# Designing an antibody Fv against Escherichia coli YhfU

The target is the uncharacterized protein YhfU from Escherichia coli O6:H1.

Target sequence: MKKIGVAGLQREQIKKTIEATAPGCFEVFIHNDMEAAMKVKSGQLDYYIGACNTGAGAALSIAIAVIGYNKSCTIAKPGIKAKDEHIAKMIAEGKVAFGLSVEHVEHAIPMLINHLK

Starting Fv, numbered sequentially along its heavy (H:) and light (L:) chains: VH: EVQLVQSGAEVKKPGASVKVSCKASGYTFDYDSTHWVRQAPGQGLEWIGGIIPGAGLAFYRRKFQGRVTMTADTSTSTVYMELSSLRSEDTAVYYCARTNYKISGTLAYWGQGTLVTVSS VL: DVQVTQSPSSLSASVGDRVTITCRSSQSLLYRRGKDDLSWYLHKPGKAPQLLIYEVSNRLSGVPDRFSGSGSGTDFTLTISSLQPEDFATYYCQQQDGLIRTFGQGTKVEIK

Predicted structure:
Amino acid sequence: MKKIGVAGLQREQIKKTIEATAPGCFEVFIHNDMEAAMKVKSGQLDYYIGACNTGAGAALSIAIAVIGYNKSCTIAKPGIKAKDEHIAKMIAEGKVAFGLSVEHVEHAIPMLINHLK
Amino acid sequence: EVQLVQSGAEVKKPGASVKVSCKASGYTFDYDSTHWVRQAPGQGLEWIGGIIPGAGLAFYRRKFQGRVTMTADTSTSTVYMELSSLRSEDTAVYYCARTNYKISGTLAYWGQGTLVTVSS
Amino acid sequence: DVQVTQSPSSLSASVGDRVTITCRSSQSLLYRRGKDDLSWYLHKPGKAPQLLIYEVSNRLSGVPDRFSGSGSGTDFTLTISSLQPEDFATYYCQQQDGLIRTFGQGTKVEIK
């Protein structure tokens, strides 16, 4: 069972959305940004999901600093919804840290989770 | 090209504090971090700590915890390092360095160095 | 904190020699079988340090191909295949563990 660390804004809602989208598929943990990023780095978590106002704010900055730019991406920006083909491409490239604008949680998280399960 | 320009040399007495600035030009991006590295006479490079301005997060080597503070002014692209309770062994050249997040977490850009001398 | 030890502390060599410097970390730096966060720097007196190699083996743009890096886990190597006059300097490895960076103590490469 894959493990997801969730941090940032609306992290409780993101956890609920993951559990509703893919019941029994993931173990979901609420962490602060640094704890989640470090656990992904060490292999204790498989994925990191962080929401903020821009999708490129504090959460993604920490993920990039700890995990690396080549393992991190933004899946949804202010005014720009996630695209299924973009998420598929990011996962194929080995991304494990996903930032998004908090306004897109209800749309983007189900899309992301369907690709990760 | 990113250029890092540091403030000038400082002479301090034991017990004082010093604040060194590091101004970036050419490029500022929220993902990069700025780090401070020093070299005391006859010694190797010693990492002190860094700051991720986009995250509002400063982090320090345990040895310096409690004596060092790093801050950023994003409006001027300037990072500061303040070291307090100075001792003679803090005499060193202090470098700021910045990551290029697209390459890795390595210290790709370096300032010219600031000599801090602590003497009685 | 992770400890990083370089070997040797200094060496004497001639132009054209092959030089090997090793770096050992007190714990594995691997990210889930990904690339290690191990880099190499060159430092000459009166100048700022220069990044040479990142992620074990990637040369920074403009770094001559006589410089190569290798290794994994806890053991890493910088090799200069044919030493040039401008290569006499002190070399440092640096590992990154999360946000914390640790430099090795340095290896001074001197003219024989």

All structures and outcomes here are computed rather than measured, with each mutation's effect inferred from the predicted interface.

## 1. H:Leu57Trp

H:Leu57, in CDR-H2, rests against the target's Ile62. Would tryptophan here be a gain or a loss for predicted binding?

Result: A large loss. The Fv can no longer be placed reliably on the target, perhaps because the indole is too bulky to fit beside this helix.

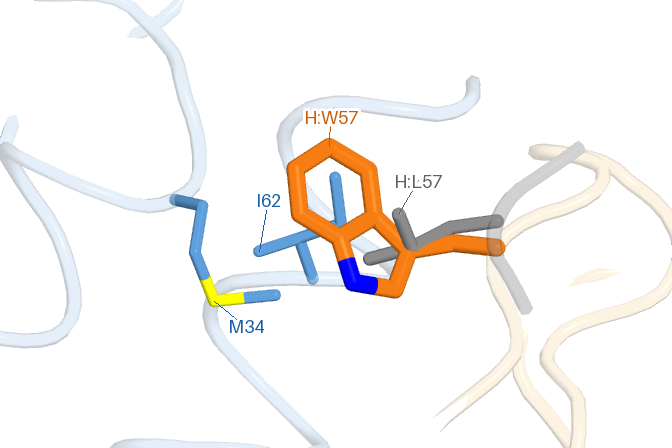
H:Leu57Trp near Met34 and Ile62, with the old side chain gray, the new one orange and target residues blue. Here and below, any dashes link polar atoms that lie close in one sampled model; the text counts only contacts that most of the models share.

## 2. H:Tyr101Val/H:Lys102Gly

In CDR-H3, H:Tyr101 touches target Ile64 and Tyr69, and H:Lys102 also meets Tyr69. Does changing them to valine and glycine help or hurt?

Result: It hurts badly, leaving no dependable predicted complex. Shrinking both side chains together may remove too much contact, and glycine may loosen the loop.

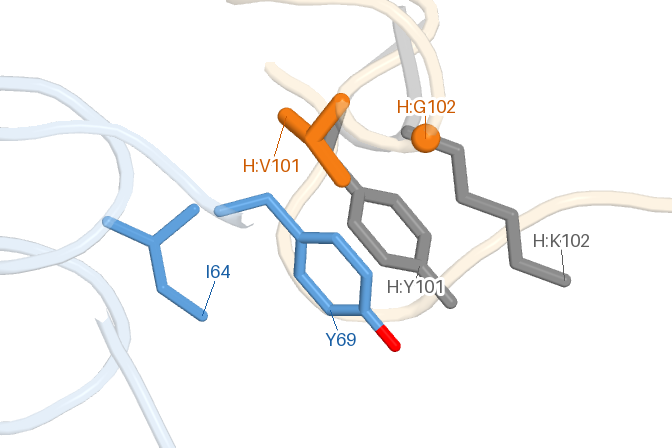
H:Tyr101Val/H:Lys102Gly beside target Ile64 and Tyr69.

## 3. H:Lys102Phe/L:Asp37Tyr

H:Lys102 lies against target Tyr69, while L:Asp37 in CDR-L1 forms a salt bridge with Lys41. Do aromatic rings at both positions make a weaker binder?

Result: Yes, a far weaker one is predicted, and its position is uncertain. Losing the salt bridge is a plausible cause, though the two mutations' effects cannot be separated.

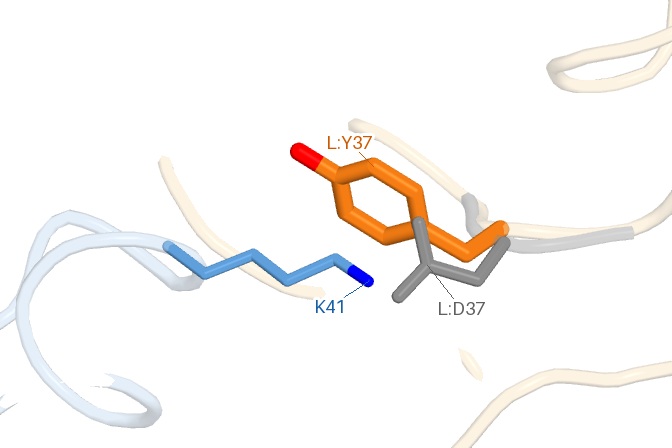
L:Asp37Tyr near target Lys41, with the old binder laid onto the new pose.

## 4. H:Ile52Gln

H:Ile52, in CDR-H2, only grazes target Ser61 and Ala65. Could you tell me whether glutamine improves affinity?

Result: No, predicted affinity drops sharply, and no convincing binding mode remains. Such slight contacts do not explain this; isoleucine may support the loop's shape.

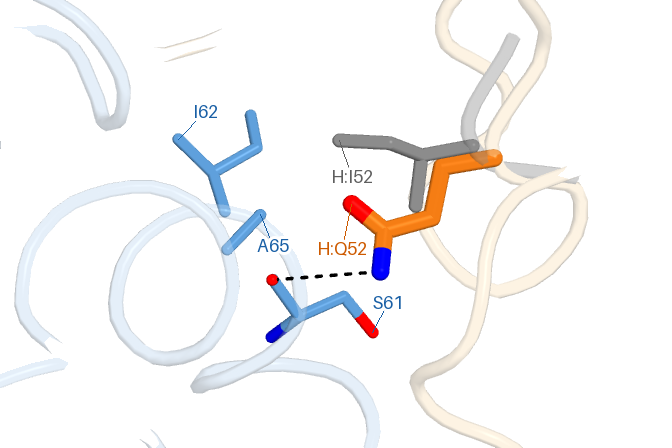
H:Ile52Gln beside target Ser61, Ile62 and Ala65.

## 5. H:Ala55Leu/L:Tyr31Lys

H:Ala55 in CDR-H2 sits against target Ala58 and Ile62, and L:Tyr31 in CDR-L1 against Lys41. Would leucine and lysine, respectively, be a gain or a loss?

Result: A predicted loss. H:Leu55 trades Ile62 for Ser61, and L:Lys31 touches Lys41 and Ser42. Among other shifts, L:Gln96 loses its hydrogen bond to Ala65. Crowding at the helix or a positive charge beside Lys41 could be responsible.

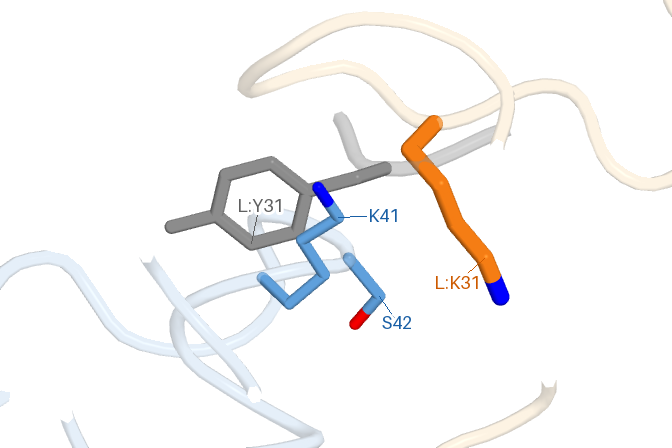
L:Tyr31Lys near target Lys41 and Ser42, with the old binder laid onto the new pose.

## 6. L:Tyr31Met

The ring of L:Tyr31 leans on target Lys41. Does methionine in its place help or hurt?

Result: It helps slightly in the prediction, and this variant replaces the starting Fv as the working design. L:Met31 keeps Lys41 and also reaches Ser42. A flexible, uncharged chain may fit this helix end a little better.

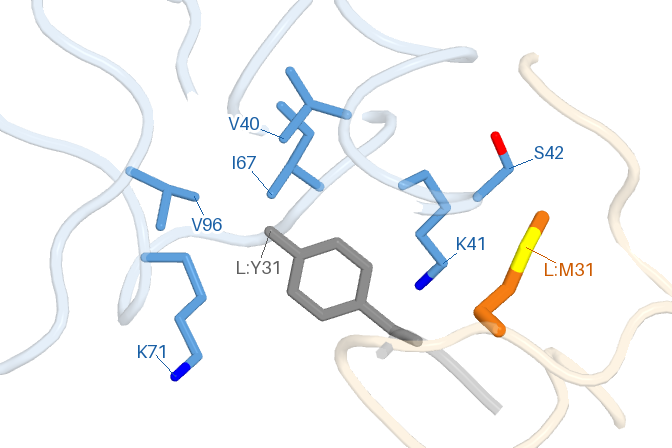
L:Tyr31Met with nearby target residues, including Val40, Lys41 and Ser42.

## 7. H:Gly54Leu/L:Asp36Asn

H:Gly54 in CDR-H2 brushes target Ala58 and Ser61, while L:Asp36 in CDR-L1 has no consistent target partner. Do leucine and asparagine weaken binding?

Result: No, predicted binding is about unchanged, and neither is kept. H:Leu54 meets Gly57 and Ser61, and L:Asn36 still makes no lasting contact. The extra packing apparently adds little.

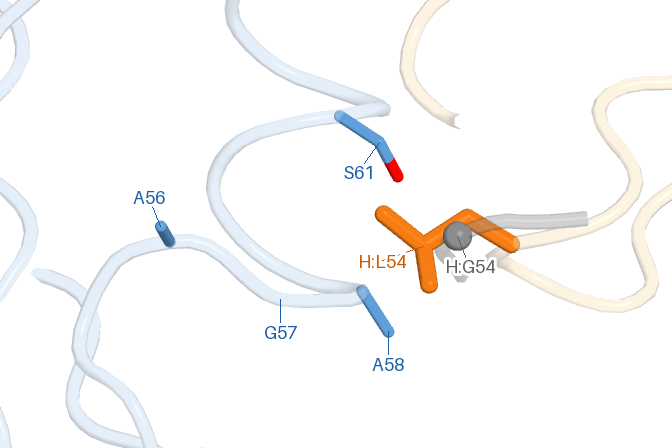
H:Gly54Leu beside target Ala56, Gly57, Ala58 and Ser61.

## 8. L:Arg33Ile/L:Leu99Trp

L:Arg33 in CDR-L1 hydrogen-bonds to the target backbone at Leu45 and Asp46 and touches Val96. L:Leu99 in CDR-L3 nestles against Met34 and Val66. Could you say whether isoleucine and tryptophan improve affinity?

Result: No, computed affinity falls steeply, with no trustworthy placement of the Fv. Tryptophan may overfill the space that leucine occupies, though the change at L:33 could contribute.

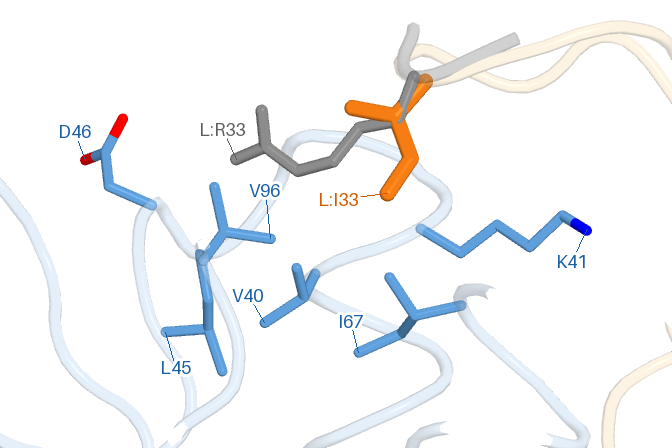
L:Arg33Ile among target residues including Leu45, Asp46 and Val96.

## 9. L:Met31Asp/L:Arg33Phe

L:Met31 touches target Lys41 and Ser42, while L:Arg33 reaches Val96 and the backbone of Leu45 and Asp46. Would aspartate and phenylalanine be a gain or a loss?

Result: A large predicted gain, and both enter the working design. L:Asp31 forms a salt bridge with Lys41, and L:Phe33 settles against Ile67, Lys71 and Val96. Between them, L:Arg32 gains hydrogen bonds to the backbone of Val40 and Lys41. Charge pairing and hydrophobic burial may both contribute, in unknown shares.

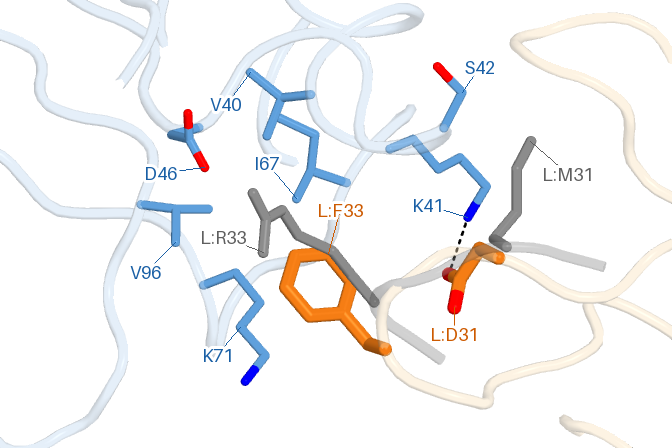
L:Met31Asp/L:Arg33Phe among target residues including Lys41, Ile67, Lys71 and Val96.

## 10. H:Tyr101Val/H:Gly105Asn

H:Tyr101 contacts target Ile64 and Tyr69, while H:Gly105, also in CDR-H3, has no regular contact. Do valine and asparagine help or hurt?

Result: They help slightly in the prediction, and both are carried forward. H:Val101 keeps both partners, and H:Phe29 now touches Tyr69. H:Asn105 rests on Ala65 and hydrogen-bonds to the backbone of Ile64 and Ala65. Since variant 2 has the same valine, its effect probably depends on the rest of the loop.

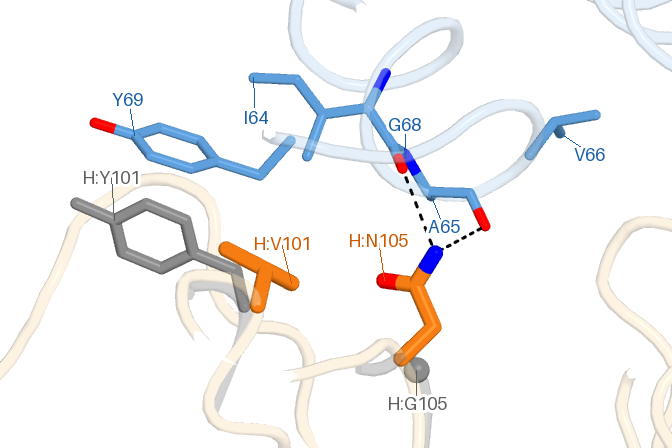
H:Tyr101Val/H:Gly105Asn near target residues including Ile64, Ala65 and Tyr69.

## 11. H:Phe29Trp/L:Asp31Glu

H:Phe29 in CDR-H1 touches target Tyr69, and L:Asp31 pairs with Lys41. Do the larger tryptophan and glutamate make a weaker binder?

Result: No, modelled binding is much the same, and the working design stands. H:Trp29 keeps Tyr69, L:Glu31 touches Lys41 without the salt bridge, and H:Tyr31 loses Ala56 and Leu60. That particular salt bridge therefore seems dispensable.

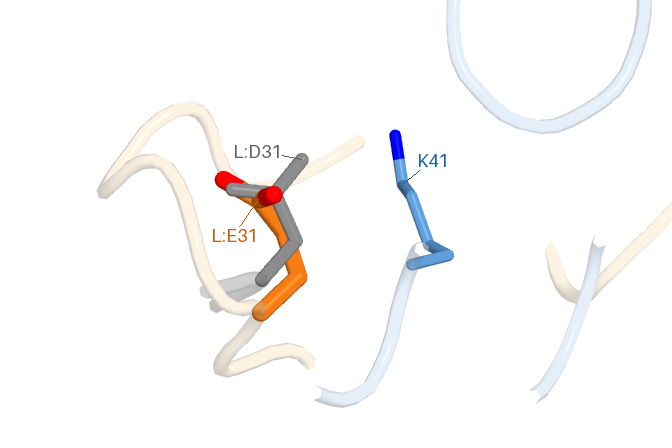
L:Asp31Glu beside target Lys41.

## 12. H:Tyr31Pro/L:Arg32Leu

H:Tyr31 in CDR-H1 hydrogen-bonds to target Ala56 and covers Leu60, Ser61 and Ile64. L:Arg32 bonds to the backbone of Val40, Lys41, Leu45 and Asp46. May I ask whether proline and leucine improve affinity?

Result: No, expected affinity drops greatly. H:Pro31 retains only Ile64, and L:Leu32 only its backbone bond to Lys41 and contact with Gly43. Proline may distort its loop, and leucine's side chain cannot form hydrogen bonds; either could matter.

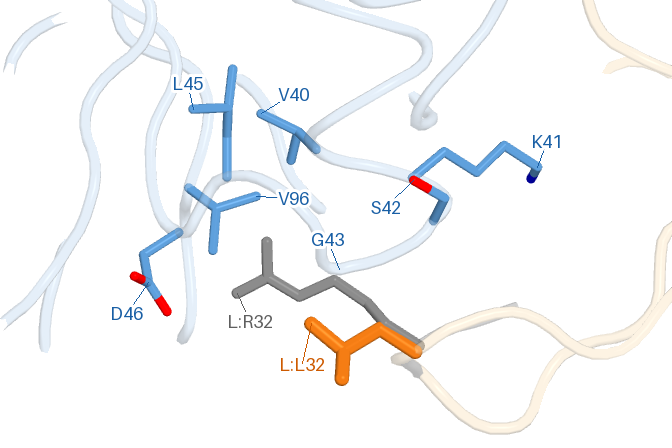
L:Arg32Leu among target residues including Val40, Lys41, Gly43 and Asp46.

## 13. H:Gly54Ala/H:Lys102Leu

H:Gly54 skims target Gly57, Ala58 and Ser61, and H:Lys102 lies on Tyr69. Would alanine and leucine be a gain or a loss?

Result: Neither one is predicted, so the pair is set aside. Both keep the same partners, while the H:Ala55 backbone gains a hydrogen bond to Ser61. Lysine probably serves here through its hydrocarbon stem, which leucine can mimic.

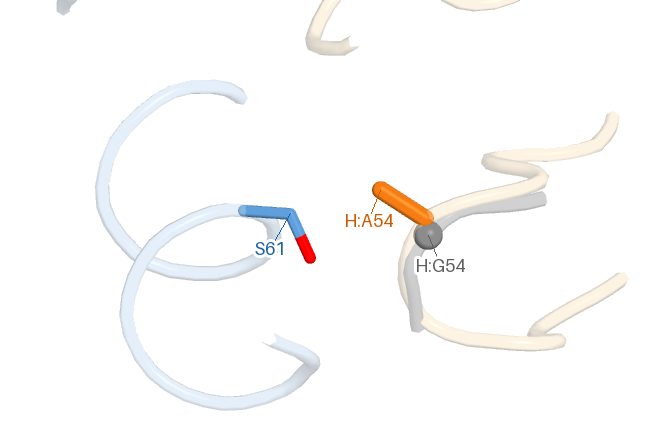
H:Gly54Ala beside target Ser61.

## 14. H:Leu57Ser/H:Val101Leu

H:Leu57 meets target Ile62, and H:Val101 meets Ile64 and Tyr69. Do serine and leucine help or hurt?

Result: They hurt predicted binding. H:Ser57 and H:Ala55 both lose Ile62, H:Leu101 shifts to Ala65, and H:Asn105 loses its bond to Ile64. Uncovering hydrophobic Ile62 or disturbing CDR-H3 could explain the decline.

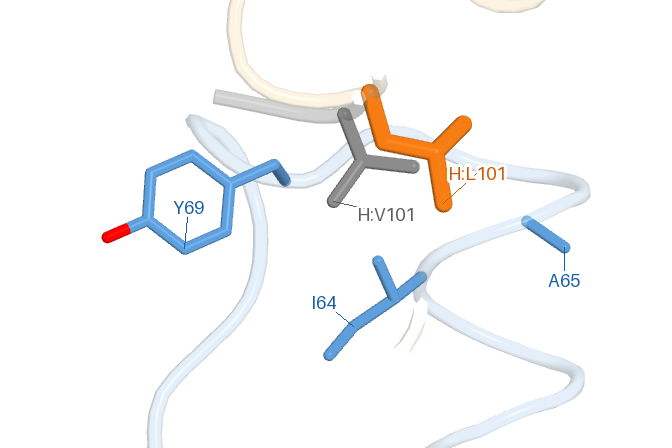
H:Val101Leu near target Ile64, Ala65 and Tyr69.

## 15. H:Lys102Leu/L:Gln96Lys

H:Lys102 touches target Tyr69, and L:Gln96 in CDR-L3 hydrogen-bonds to the Ala65 backbone. Do leucine and lysine weaken binding?

Result: No, computed binding holds about level, and neither is adopted. H:Leu102 keeps Tyr69, and L:Lys96 keeps the hydrogen bond, which may be why its positive charge is tolerated near Lys41.

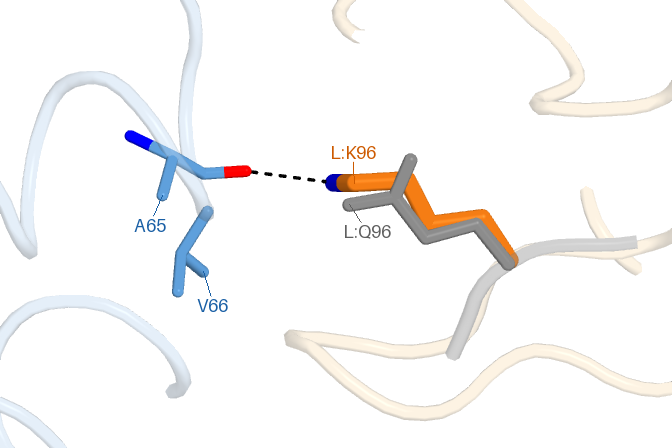
L:Gln96Lys beside target Ala65 and Val66.

## 16. H:Tyr31Ile

H:Tyr31 spans target Ala56, Leu60, Ser61 and Ile64. Could you tell me whether isoleucine improves affinity?

Result: No, predicted affinity is roughly steady, and tyrosine stays. H:Ile31 gives up those partners for Tyr69, which H:Phe29 releases. The tyrosine's broad contact appears less important than it looks.

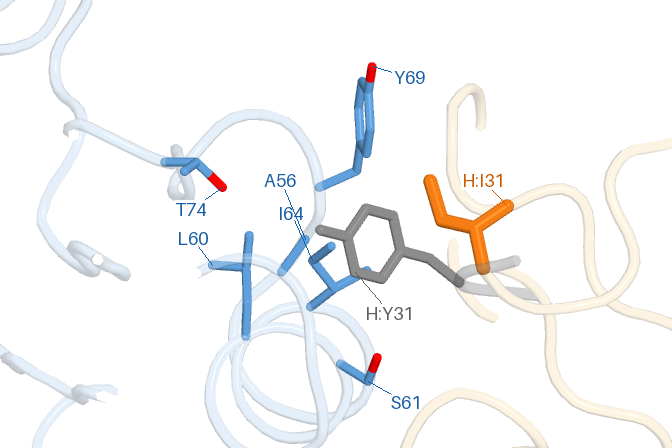
H:Tyr31Ile among target residues including Ala56, Leu60, Ile64 and Tyr69.

## 17. H:Ala55His/L:Phe33Gln

H:Ala55 abuts target Ala58 and Ile62, while L:Phe33 covers Ile67, Lys71 and Val96. Would histidine and glutamine be a gain or a loss?

Result: A predicted loss. H:His55 adds contact with Ser61. L:Gln33 keeps Val96 and forms hydrogen bonds with Val40 and Lys71, but leaves Ile67. Polar bonds may not repay the lost ring, or histidine may crowd the helix.

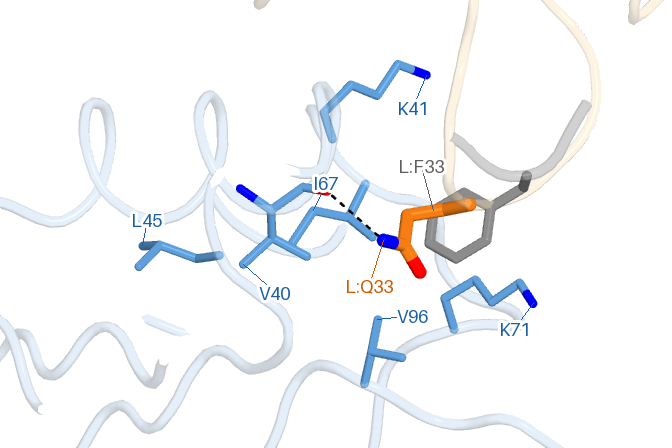
L:Phe33Gln among target residues including Val40, Ile67, Lys71 and Val96.

## 18. L:Arg32Ser

L:Arg32 lies along target Val40, Lys41 and Gly43 and reaches the backbone of Leu45 and Asp46. Does serine make a weaker binder?

Result: No, modelled binding is essentially unchanged, and arginine remains. L:Ser32 loses the distant contacts but touches Ser42 and still bonds to the backbone of Val40 and Lys41. Those nearer bonds may suffice.

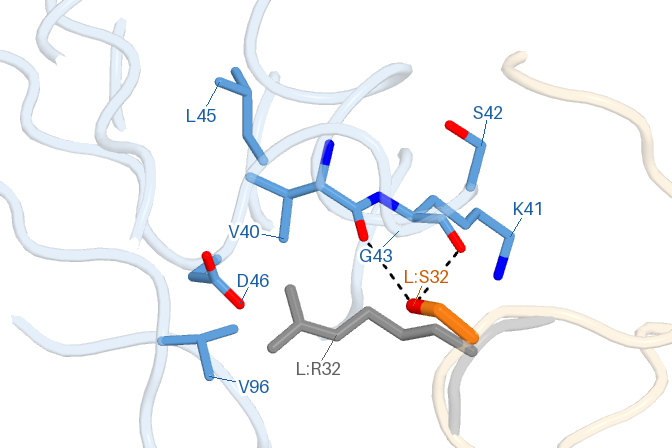
L:Arg32Ser among target residues including Val40, Lys41 and Ser42.

## 19. L:Phe33Glu

L:Phe33 sits on target Ile67, Lys71 and Val96. Does glutamate help or hurt?

Result: It hurts predicted binding. L:Glu33 makes a salt bridge with Lys71 but loses the ring's packing, and L:Arg32 exchanges its bonds to Val40 and Lys41 for Gly43 and Asp46. This patch seems to reward hydrophobic cover over charge pairing.

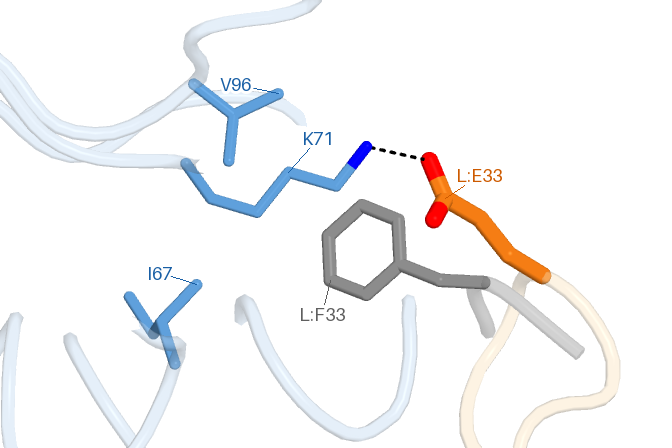
L:Phe33Glu beside target Ile67, Lys71 and Val96.

## What does this target want from a binder?

The best design is variant 10, which carries H:Tyr101Val/H:Gly105Asn/L:Tyr31Asp/L:Arg33Phe. Its interface is confidently modelled, and it is predicted to bind far better than the start.

Final sequence: VH: EVQLVQSGAEVKKPGASVKVSCKASGYTFDYDSTHWVRQAPGQGLEWIGGIIPGAGLAFYRRKFQGRVTMTADTSTSTVYMELSSLRSEDTAVYYCARTNVKISNTLAYWGQGTLVTVSS VL: DVQVTQSPSSLSASVGDRVTITCRSSQSLLDRFGKDDLSWYLHKPGKAPQLLIYEVSNRLSGVPDRFSGSGSGTDFTLTISSLQPEDFATYYCQQQDGLIRTFGQGTKVEIK

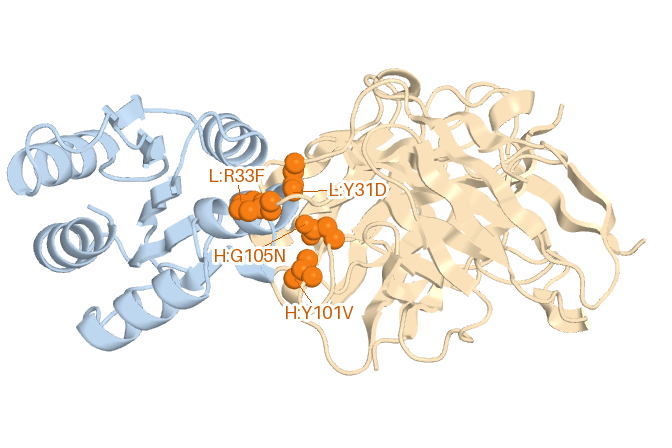
The final complex, with the target pale blue, the binder pale orange and side chains that differ from the start as orange spheres.

In CDR-L1, the predictions favor phenylalanine at L:33 against target Ile67, Lys71 and Val96, acidic residues at L:31 and L:37 around Lys41, and a hydrogen-bonding side chain at L:32.

Along the target's stretch from Ala58 to Tyr69, they favor modestly sized hydrophobic residues: alanine at H:55, leucine at H:57 and L:99, and valine at H:101 together with asparagine at H:105. That asparagine and a donor at L:96 bond to the target backbone. H:31, H:54 and H:102 accept some aliphatic replacements.

The predictions disfavor tryptophan at H:57, glutamine at H:52 and glutamate at L:33. Less certainly, because the evidence comes from paired mutations, they also argue against bulk at H:55 or L:99, lysine at L:31, proline at H:31, glycine at H:102 and removing the charge of L:Asp37.